The surface that this nanobody covers on its target, a PucR family transcriptional regulator from an unclassified Paenibacillus, is formed by several helices and adjoining loops. The target sequence may represent a single domain of the protein.

Target: MSIRQPAEDLNAFMAEVFEPLQPAKGQTGGLEETLMTYMACGGSAVQAAAALHIHINTLYQRIHKIEEILGMSLSNQEHLLHLQLVCYLKQTYRSS

Starting nanobody: EVQLVESGGGLVQAGGSLRLSCVASGITIFNDETAWYRQPPGNERDWVATIYGGKKYYADSVKGRFTVSRDNAKNTLYLQMNSLEPEDTATYYCWDNDNRIWGQGTLVTVSS

Predicted starting complex, target first:
Amino acid sequence: MSIRQPAEDLNAFMAEVFEPLQPAKGQTGGLEETLMTYMACGGSAVQAAAALHIHINTLYQRIHKIEEILGMSLSNQEHLLHLQLVCYLKQTYRSS
Amino acid sequence: EVQLVESGGGLVQAGGSLRLSCVASGITIFNDETAWYRQPPGNERDWVATIYGGKKYYADSVKGRFTVSRDNAKNTLYLQMNSLEPEDTATYYCWDNDNRIWGQGTLVTVSS
């Protein structure tokens, strides 16, 4: 019986953040895209909202939802660094 | 030392006004995306207002009552809070996105 090492797998590391953000059945997505865009914009809500073509209030509501789902806070430096790393890895290891 | 320091919080009666200040030291904030957040007791931190590039943005719950502004000469971000309600009771924090720092917070308590 082979033993799988999912916690050391790069895909498993990224999935811990992104899998919970996938839309439930019948719901519109956008939380993963919002997180990726927010981090790519250096945490600028104004720039992220513009890049996503949404109102800034919607951007803040989605960020709050992301924090709830992940049990994290963007005001906590360790959580922020964790999310920044995960987003960087996904951007780097994803050609699309 | 780089820091943001909020002041101006306190106890105020409903319908009253307060002006919060956030003084930056060790950095300049005059072109930064800066914001006010608040954390009601026992709840998550919520966005209140943002100022960036001369534009001002507000949460629906404070629109028309609160005004964010910045005095670049004093390196200070302000939040003018009018028509205060008990639901505005929270610790208020300033945030500088460009340097990614929070202030330590100032408590606002609105009593009926």

Both chains are numbered sequentially, without an antibody numbering scheme. All structures are computed, and the effect of each replacement is inferred from the modelled interface rather than measured.

Initially, the binder's Glu33 in CDR1 hydrogen-bonds to the target's Ser44 and to the backbone of Ala45 and Val46. CDR2 lies over Val46 and Ile56, framework Trp47 rests against Ile56, Asn57 and Tyr60, and CDR3 meets the loop from Gly42 to Ser44. Every replacement is made in the binder, and each variant is compared with the template, the best design so far.

Changing Tyr52 to Trp and Tyr57 to Phe, both in CDR2, is predicted to diminish binding. Both tyrosines lie against the target's Val46, with Tyr52 also hydrogen-bonding to Gln47 and Tyr57 reaching Ile56. The new rings lack hydroxyl groups, but the variant cannot be placed reliably enough to show whether that matters.

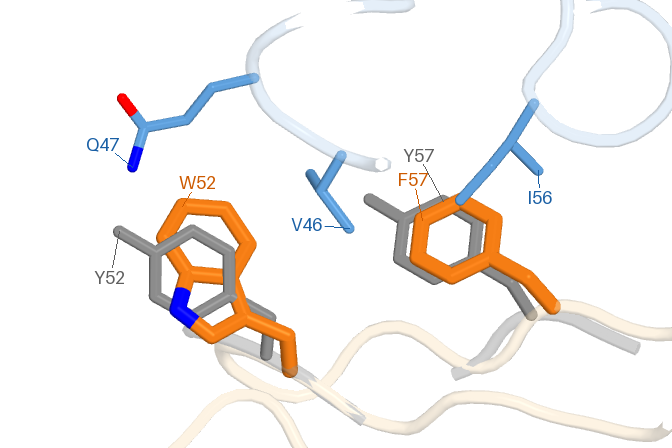
Tyr52 to Trp and Tyr57 to Phe near Val46, Gln47 and Ile56, with old side chains in gray, new ones in orange and target residues in blue. Each close-up shows one of several predicted models, with close polar atoms joined by dashes; the text counts only contacts that most of the models share.

A variant combining Tyr52 to Glu, Tyr58 to Thr, Asn97 to Gly and Arg100 to Glu is also predicted to diminish binding. In the template, Arg100 hydrogen-bonds to the target's Gly42 backbone and lies against Leu80. Glutamate reverses its charge and cannot donate such a bond, though with no dependable pose the cause remains open.

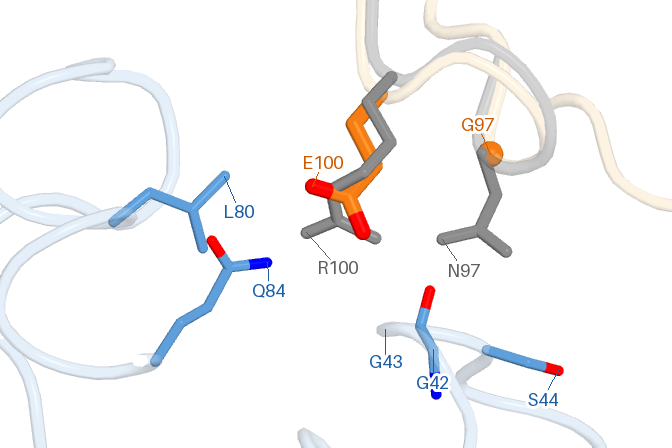
Arg100 to Glu and Asn97 to Gly, overlaid on the template's pose, near target residues Gly42 to Ser44 and Leu80.

Glu33 to Ile with Tyr57 to Leu is predicted to diminish binding. The variant's position is uncertain, but an isoleucine side chain cannot reproduce the hydrogen bonds of Glu33, and leucine offers the target's Val46 and Ile56 less surface than a ring.

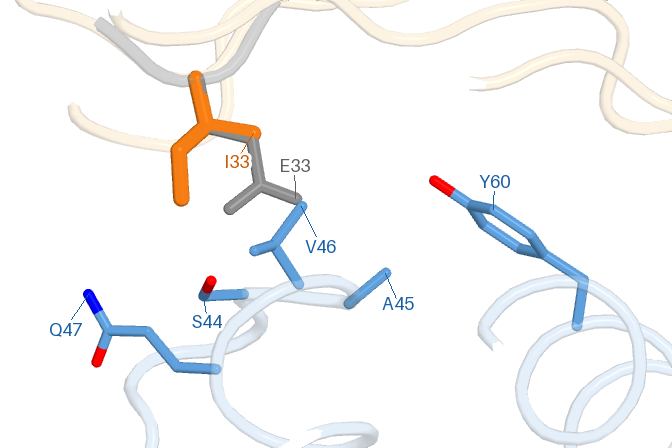
Glu33 to Ile, overlaid on the template's pose, near the target's Ser44, Ala45 and Val46.

In CDR3, Asn97 to Ser together with Arg100 to Gln is predicted to diminish binding. Asn97 only grazes the target's glycine loop, so shortening Arg100, which reaches Gly42 and Leu80, is the likelier cause. No trustworthy pose confirms this.

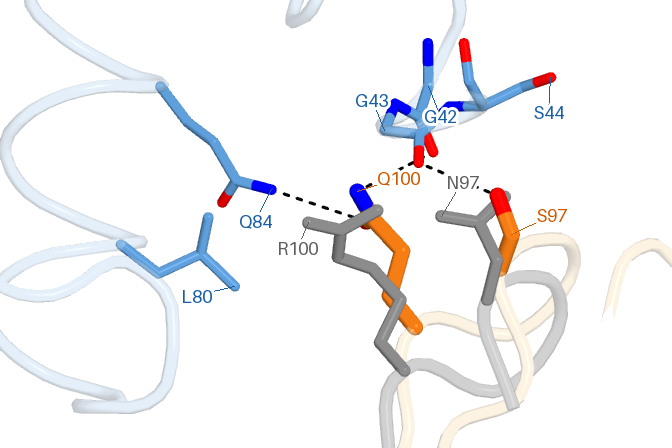
Arg100 to Gln and Asn97 to Ser near target residues Gly42 to Ser44 and Leu80.

On its own, Thr50 to Leu in CDR2 is predicted to boost binding. Threonine hydrogen-bonds to the target's Tyr60, whereas leucine settles against Val46. The binder also loses the bonds from Glu33 to the Val46 backbone and from Asp60 to Asn57, so the nonpolar contact appears to outweigh these polar ones. This variant becomes the template.

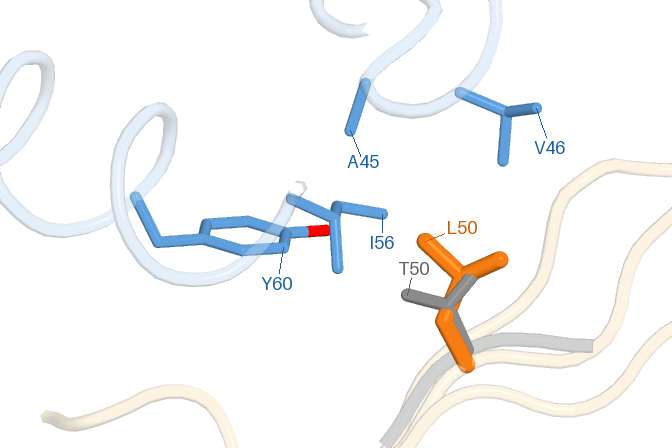
Thr50 to Leu among the target's Val46, Ile56 and Tyr60.

Pairing Tyr52 to Pro with Arg100 to Thr is predicted to diminish binding greatly, and leaves no credible pose. Proline removes the ring from the target's Val46 and constrains the CDR2 backbone, while threonine is probably too short to reach Gly42.

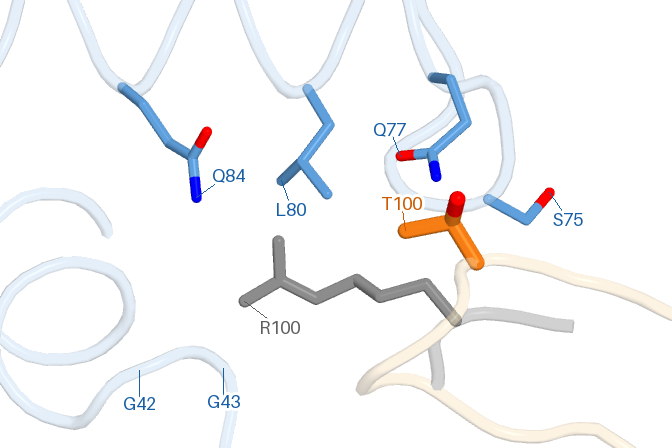
Arg100 to Thr, overlaid on the template's pose, near the target's Gly42, Gly43 and Leu80.

Tyr52 to Arg alone is predicted to diminish binding sharply. A flexible, charged chain replaces the ring on the target's Val46, and the binder has no settled position. This template evidently accommodates the exchange poorly, although the contacts do not reveal why.

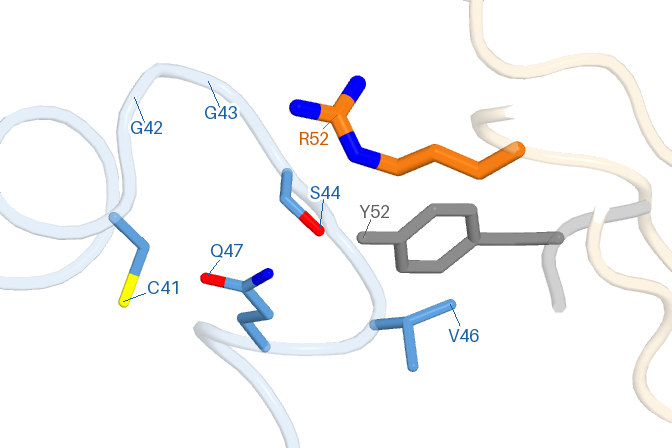
Tyr52 to Arg near the target's Ser44, Val46 and Gln47.

When Tyr52 to Arg is joined by Asn97 to Leu, the variant is again predicted to diminish binding sharply. Leucine, introduced where asparagine brushes the target's glycine loop, does not restore a reliable pose, and its own effect cannot be judged.

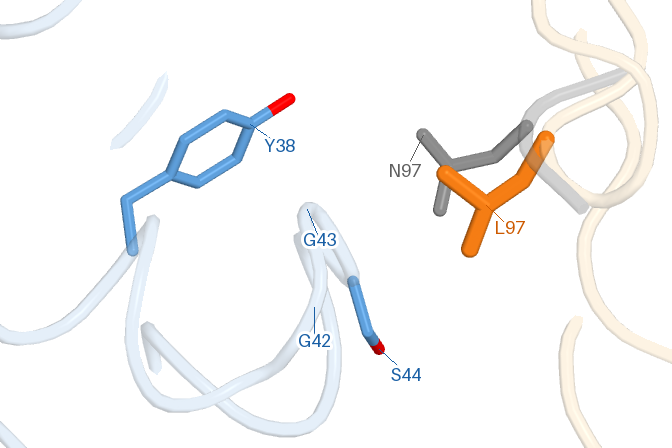
Asn97 to Leu, overlaid on the template's pose, near the target's Gly42, Gly43 and Ser44.

Tyr52 to Asp with Tyr58 to Phe is predicted to diminish binding. The short aspartate scarcely reaches the target's Val46, while Phe58 keeps the marginal contact of Tyr58 with Asn57. Reduced coverage of Val46 is therefore the more plausible explanation.

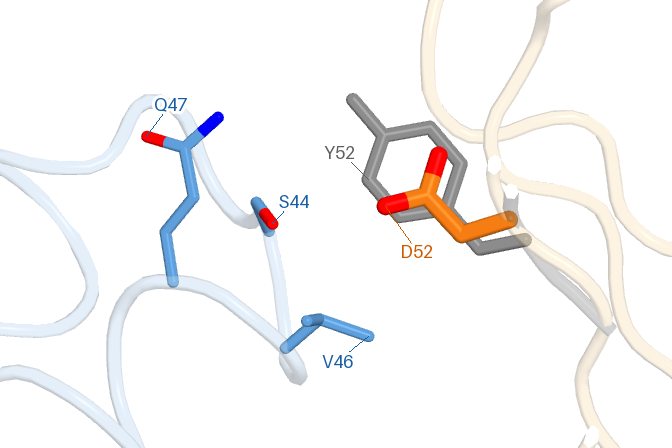
Tyr52 to Asp near the target's Ser44, Val46 and Gln47.

Introducing Tyr52 to Lys and Tyr58 to Trp is predicted to diminish binding substantially. The variant removes the ring from the target's Val46 and adds bulk beside Asn57, but its placement is too uncertain to separate these effects.

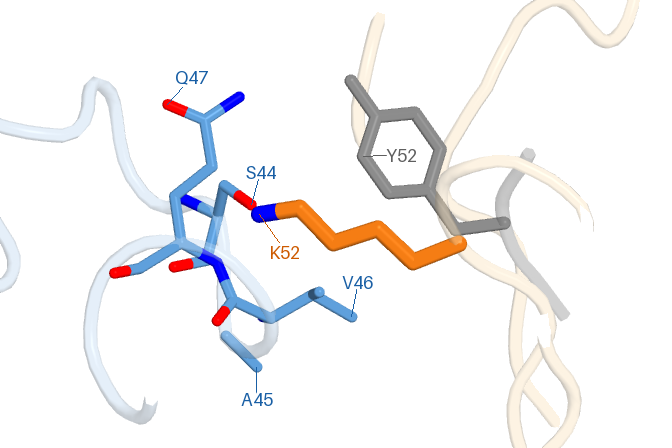
Tyr52 to Lys, overlaid on the template's pose, near the target's Val46 and Gln47.

The combination of Tyr57 to Trp and Asn97 to Gln is predicted to boost binding. Trp57 keeps the contacts with the target's Val46 and Ile56 using a larger ring. Glutamine, slightly longer than asparagine, hydrogen-bonds to the Gly42 backbone and fits against Gly43 and Ser44, which suits a loop where glycines leave the main chain accessible. Meanwhile the binder's Leu50 shifts from Val46 to Ile56, and its Asp60 regains the bond to Asn57. Either replacement may be responsible, and both enter the template.

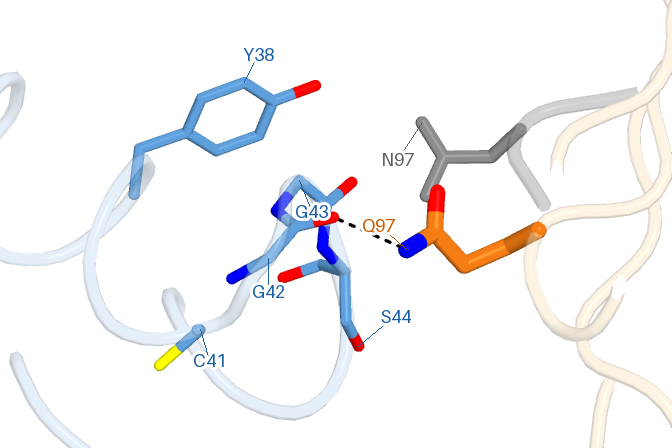
Asn97 to Gln beside the target's Gly42, Gly43 and Ser44.

Leu50 to Val with Gln97 to Leu is predicted to diminish binding markedly. Valine shortens the side chain touching the target's Ile56, and leucine cannot make the glutamine's bond to Gly42. The latter loss is a plausible cause, although no secure pose is available to test it.

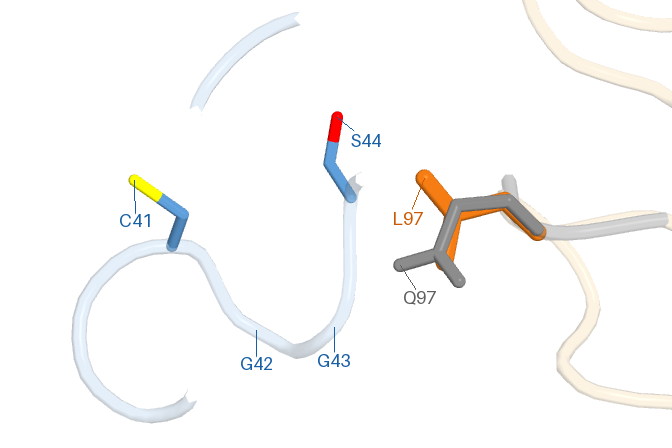
Gln97 to Leu, overlaid on the template's pose, near target residues Cys41 to Ser44.

Together, Glu33 to Asp, Leu50 to Arg, Tyr58 to Thr and Arg100 to His are predicted to diminish binding greatly. The variant shortens the side chains bonded to the target's Ser44 and Gly42 and puts a charge near nonpolar Ile56. Its pose is unresolved, and any of these changes could contribute.

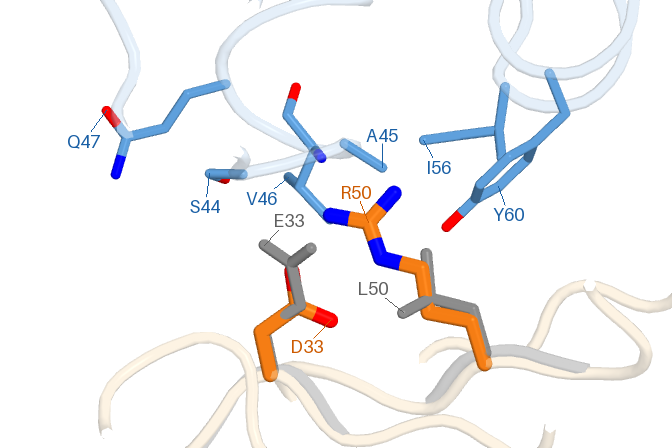
Leu50 to Arg and Glu33 to Asp, overlaid on the template's pose, near the target's Ser44, Val46, Ile56 and Tyr60.

Together, Leu50 to Val, Tyr52 to Arg, Lys55 to Glu and Arg100 to Trp are predicted to boost binding. Trp100 gives up arginine's bond to Gly42 but spreads across the target's Tyr38, Gly42, Gly43 and Leu80, a patch suited to a broad, flat ring. Val50 meets Tyr60 instead of Ile56, Arg52 lies along Val46 and Gln47, and position 55 makes no lasting contact before or after.

Elsewhere in the binder, Gln97 moves its backbone bond from Gly42 to Cys41, Glu33 recovers its bond to Val46, Asp46 gains one to His64, and Tyr58 loses one to Asn57. Trp100 is an attractive explanation, but no variant isolates it. Since Val50 and Arg52 each appear in earlier unfavorable variants, their effects may depend on the surrounding sequence. All four replacements are carried forward.

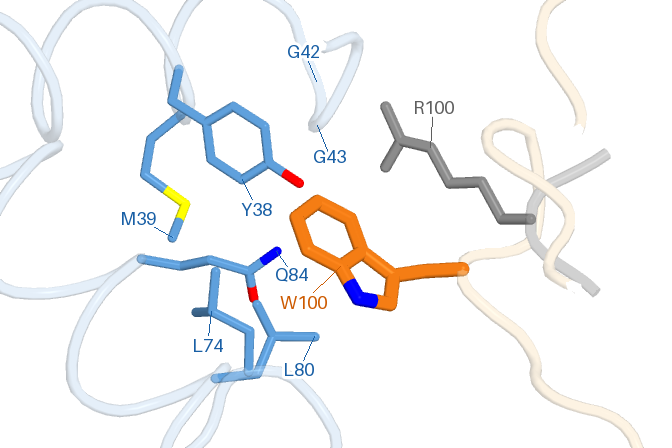
Arg100 to Trp among the target's Tyr38, Gly42, Gly43 and Leu80.

Ile29 to Leu in CDR1 with Asn99 to Tyr in CDR3 is predicted to diminish binding steeply. Neither original residue touches the target consistently, and the variant has no clear pose, so the contacts leave this unexplained. A change in loop conformation is possible.

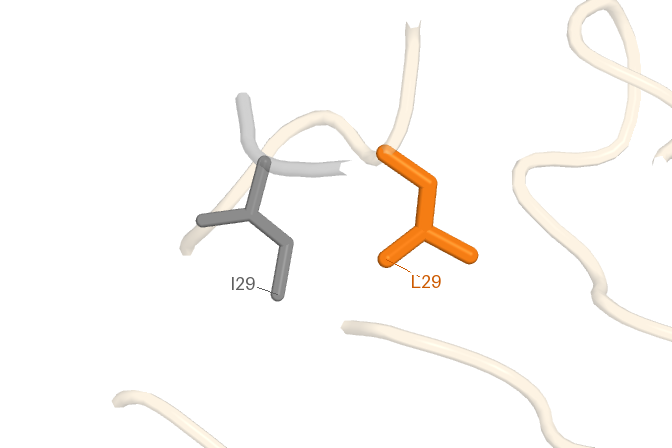
Ile29 to Leu, with no target residue close enough to be drawn.

Glu33 to Tyr with Ala59 to Ile is predicted to diminish binding severely. Although the variant cannot be positioned with confidence, a bulky phenol seems unlikely to reproduce the carboxylate's bonds to the target's Ser44, Ala45 and Val46. Isoleucine also adds volume where alanine just brushes Asn57.

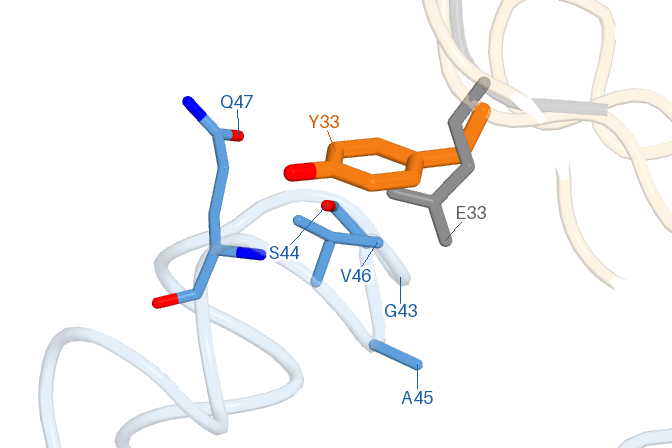
Glu33 to Tyr, overlaid on the template's pose, near the target's Ser44, Ala45 and Val46.

A variant carrying Glu33 to Asp, Arg52 to His, Trp95 to Phe and Gln97 to Val is predicted to diminish binding greatly, with no reliable pose. Aspartate may fall short of the target's Ser44, and valine cannot make the side-chain bond to Cys41. The smaller residues at 52 and 95, beside Val46 and Gly43 respectively, may also contribute.

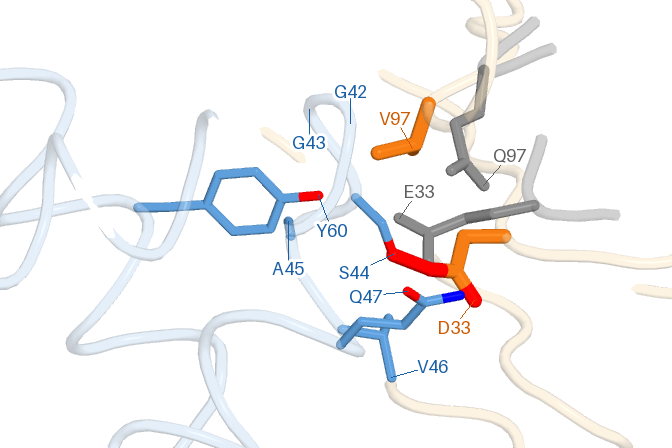
Glu33 to Asp and Gln97 to Val near target residues Gly42 to Val46.

The best design overall thus differs from the starting nanobody by Val50, Arg52, Glu55, Trp57, Gln97 and Trp100. It is predicted to bind far better, although its modelled interface is only moderately certain.

Final nanobody: EVQLVESGGGLVQAGGSLRLSCVASGITIFNDETAWYRQPPGNERDWVAVIRGGEKWYADSVKGRFTVSRDNAKNTLYLQMNSLEPEDTATYYCWDQDNWIWGQGTLVTVSS

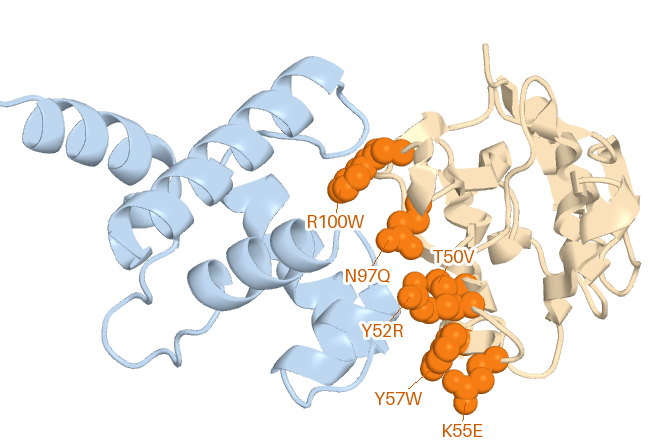
The final complex, with the target in pale blue, the binder in pale orange and the side chains that differ from the start as orange spheres.

Against this target, the predictions favor polar side chains that reach its exposed backbone: Glu33 at Ser44 to Val46, and Gln97 at Cys41. Around them they favor nonpolar coverage, with Trp57 on Val46 and Ile56, Trp100 across Tyr38, the glycines and Leu80, and an aliphatic residue at 50. Position 52 appears to need enough bulk to cover Val46, supplied by tyrosine or, only in the final combination, arginine. The binder's framework completes the interface, with Trp47 on Ile56, Asn57 and Tyr60, Tyr37 on Tyr60, Asp46 at His64, Asp60 at Asn57 and Trp102 on Ser75, though none of these is varied.

The predictions disfavor replacing Glu33, placing aliphatic residues at 97 and shortening the side chain at 52 or 100, and they suggest caution even at loop positions with no target contact. Because nearly all this evidence comes from combined replacements, it supports the arrangement as a whole more firmly than any single residue.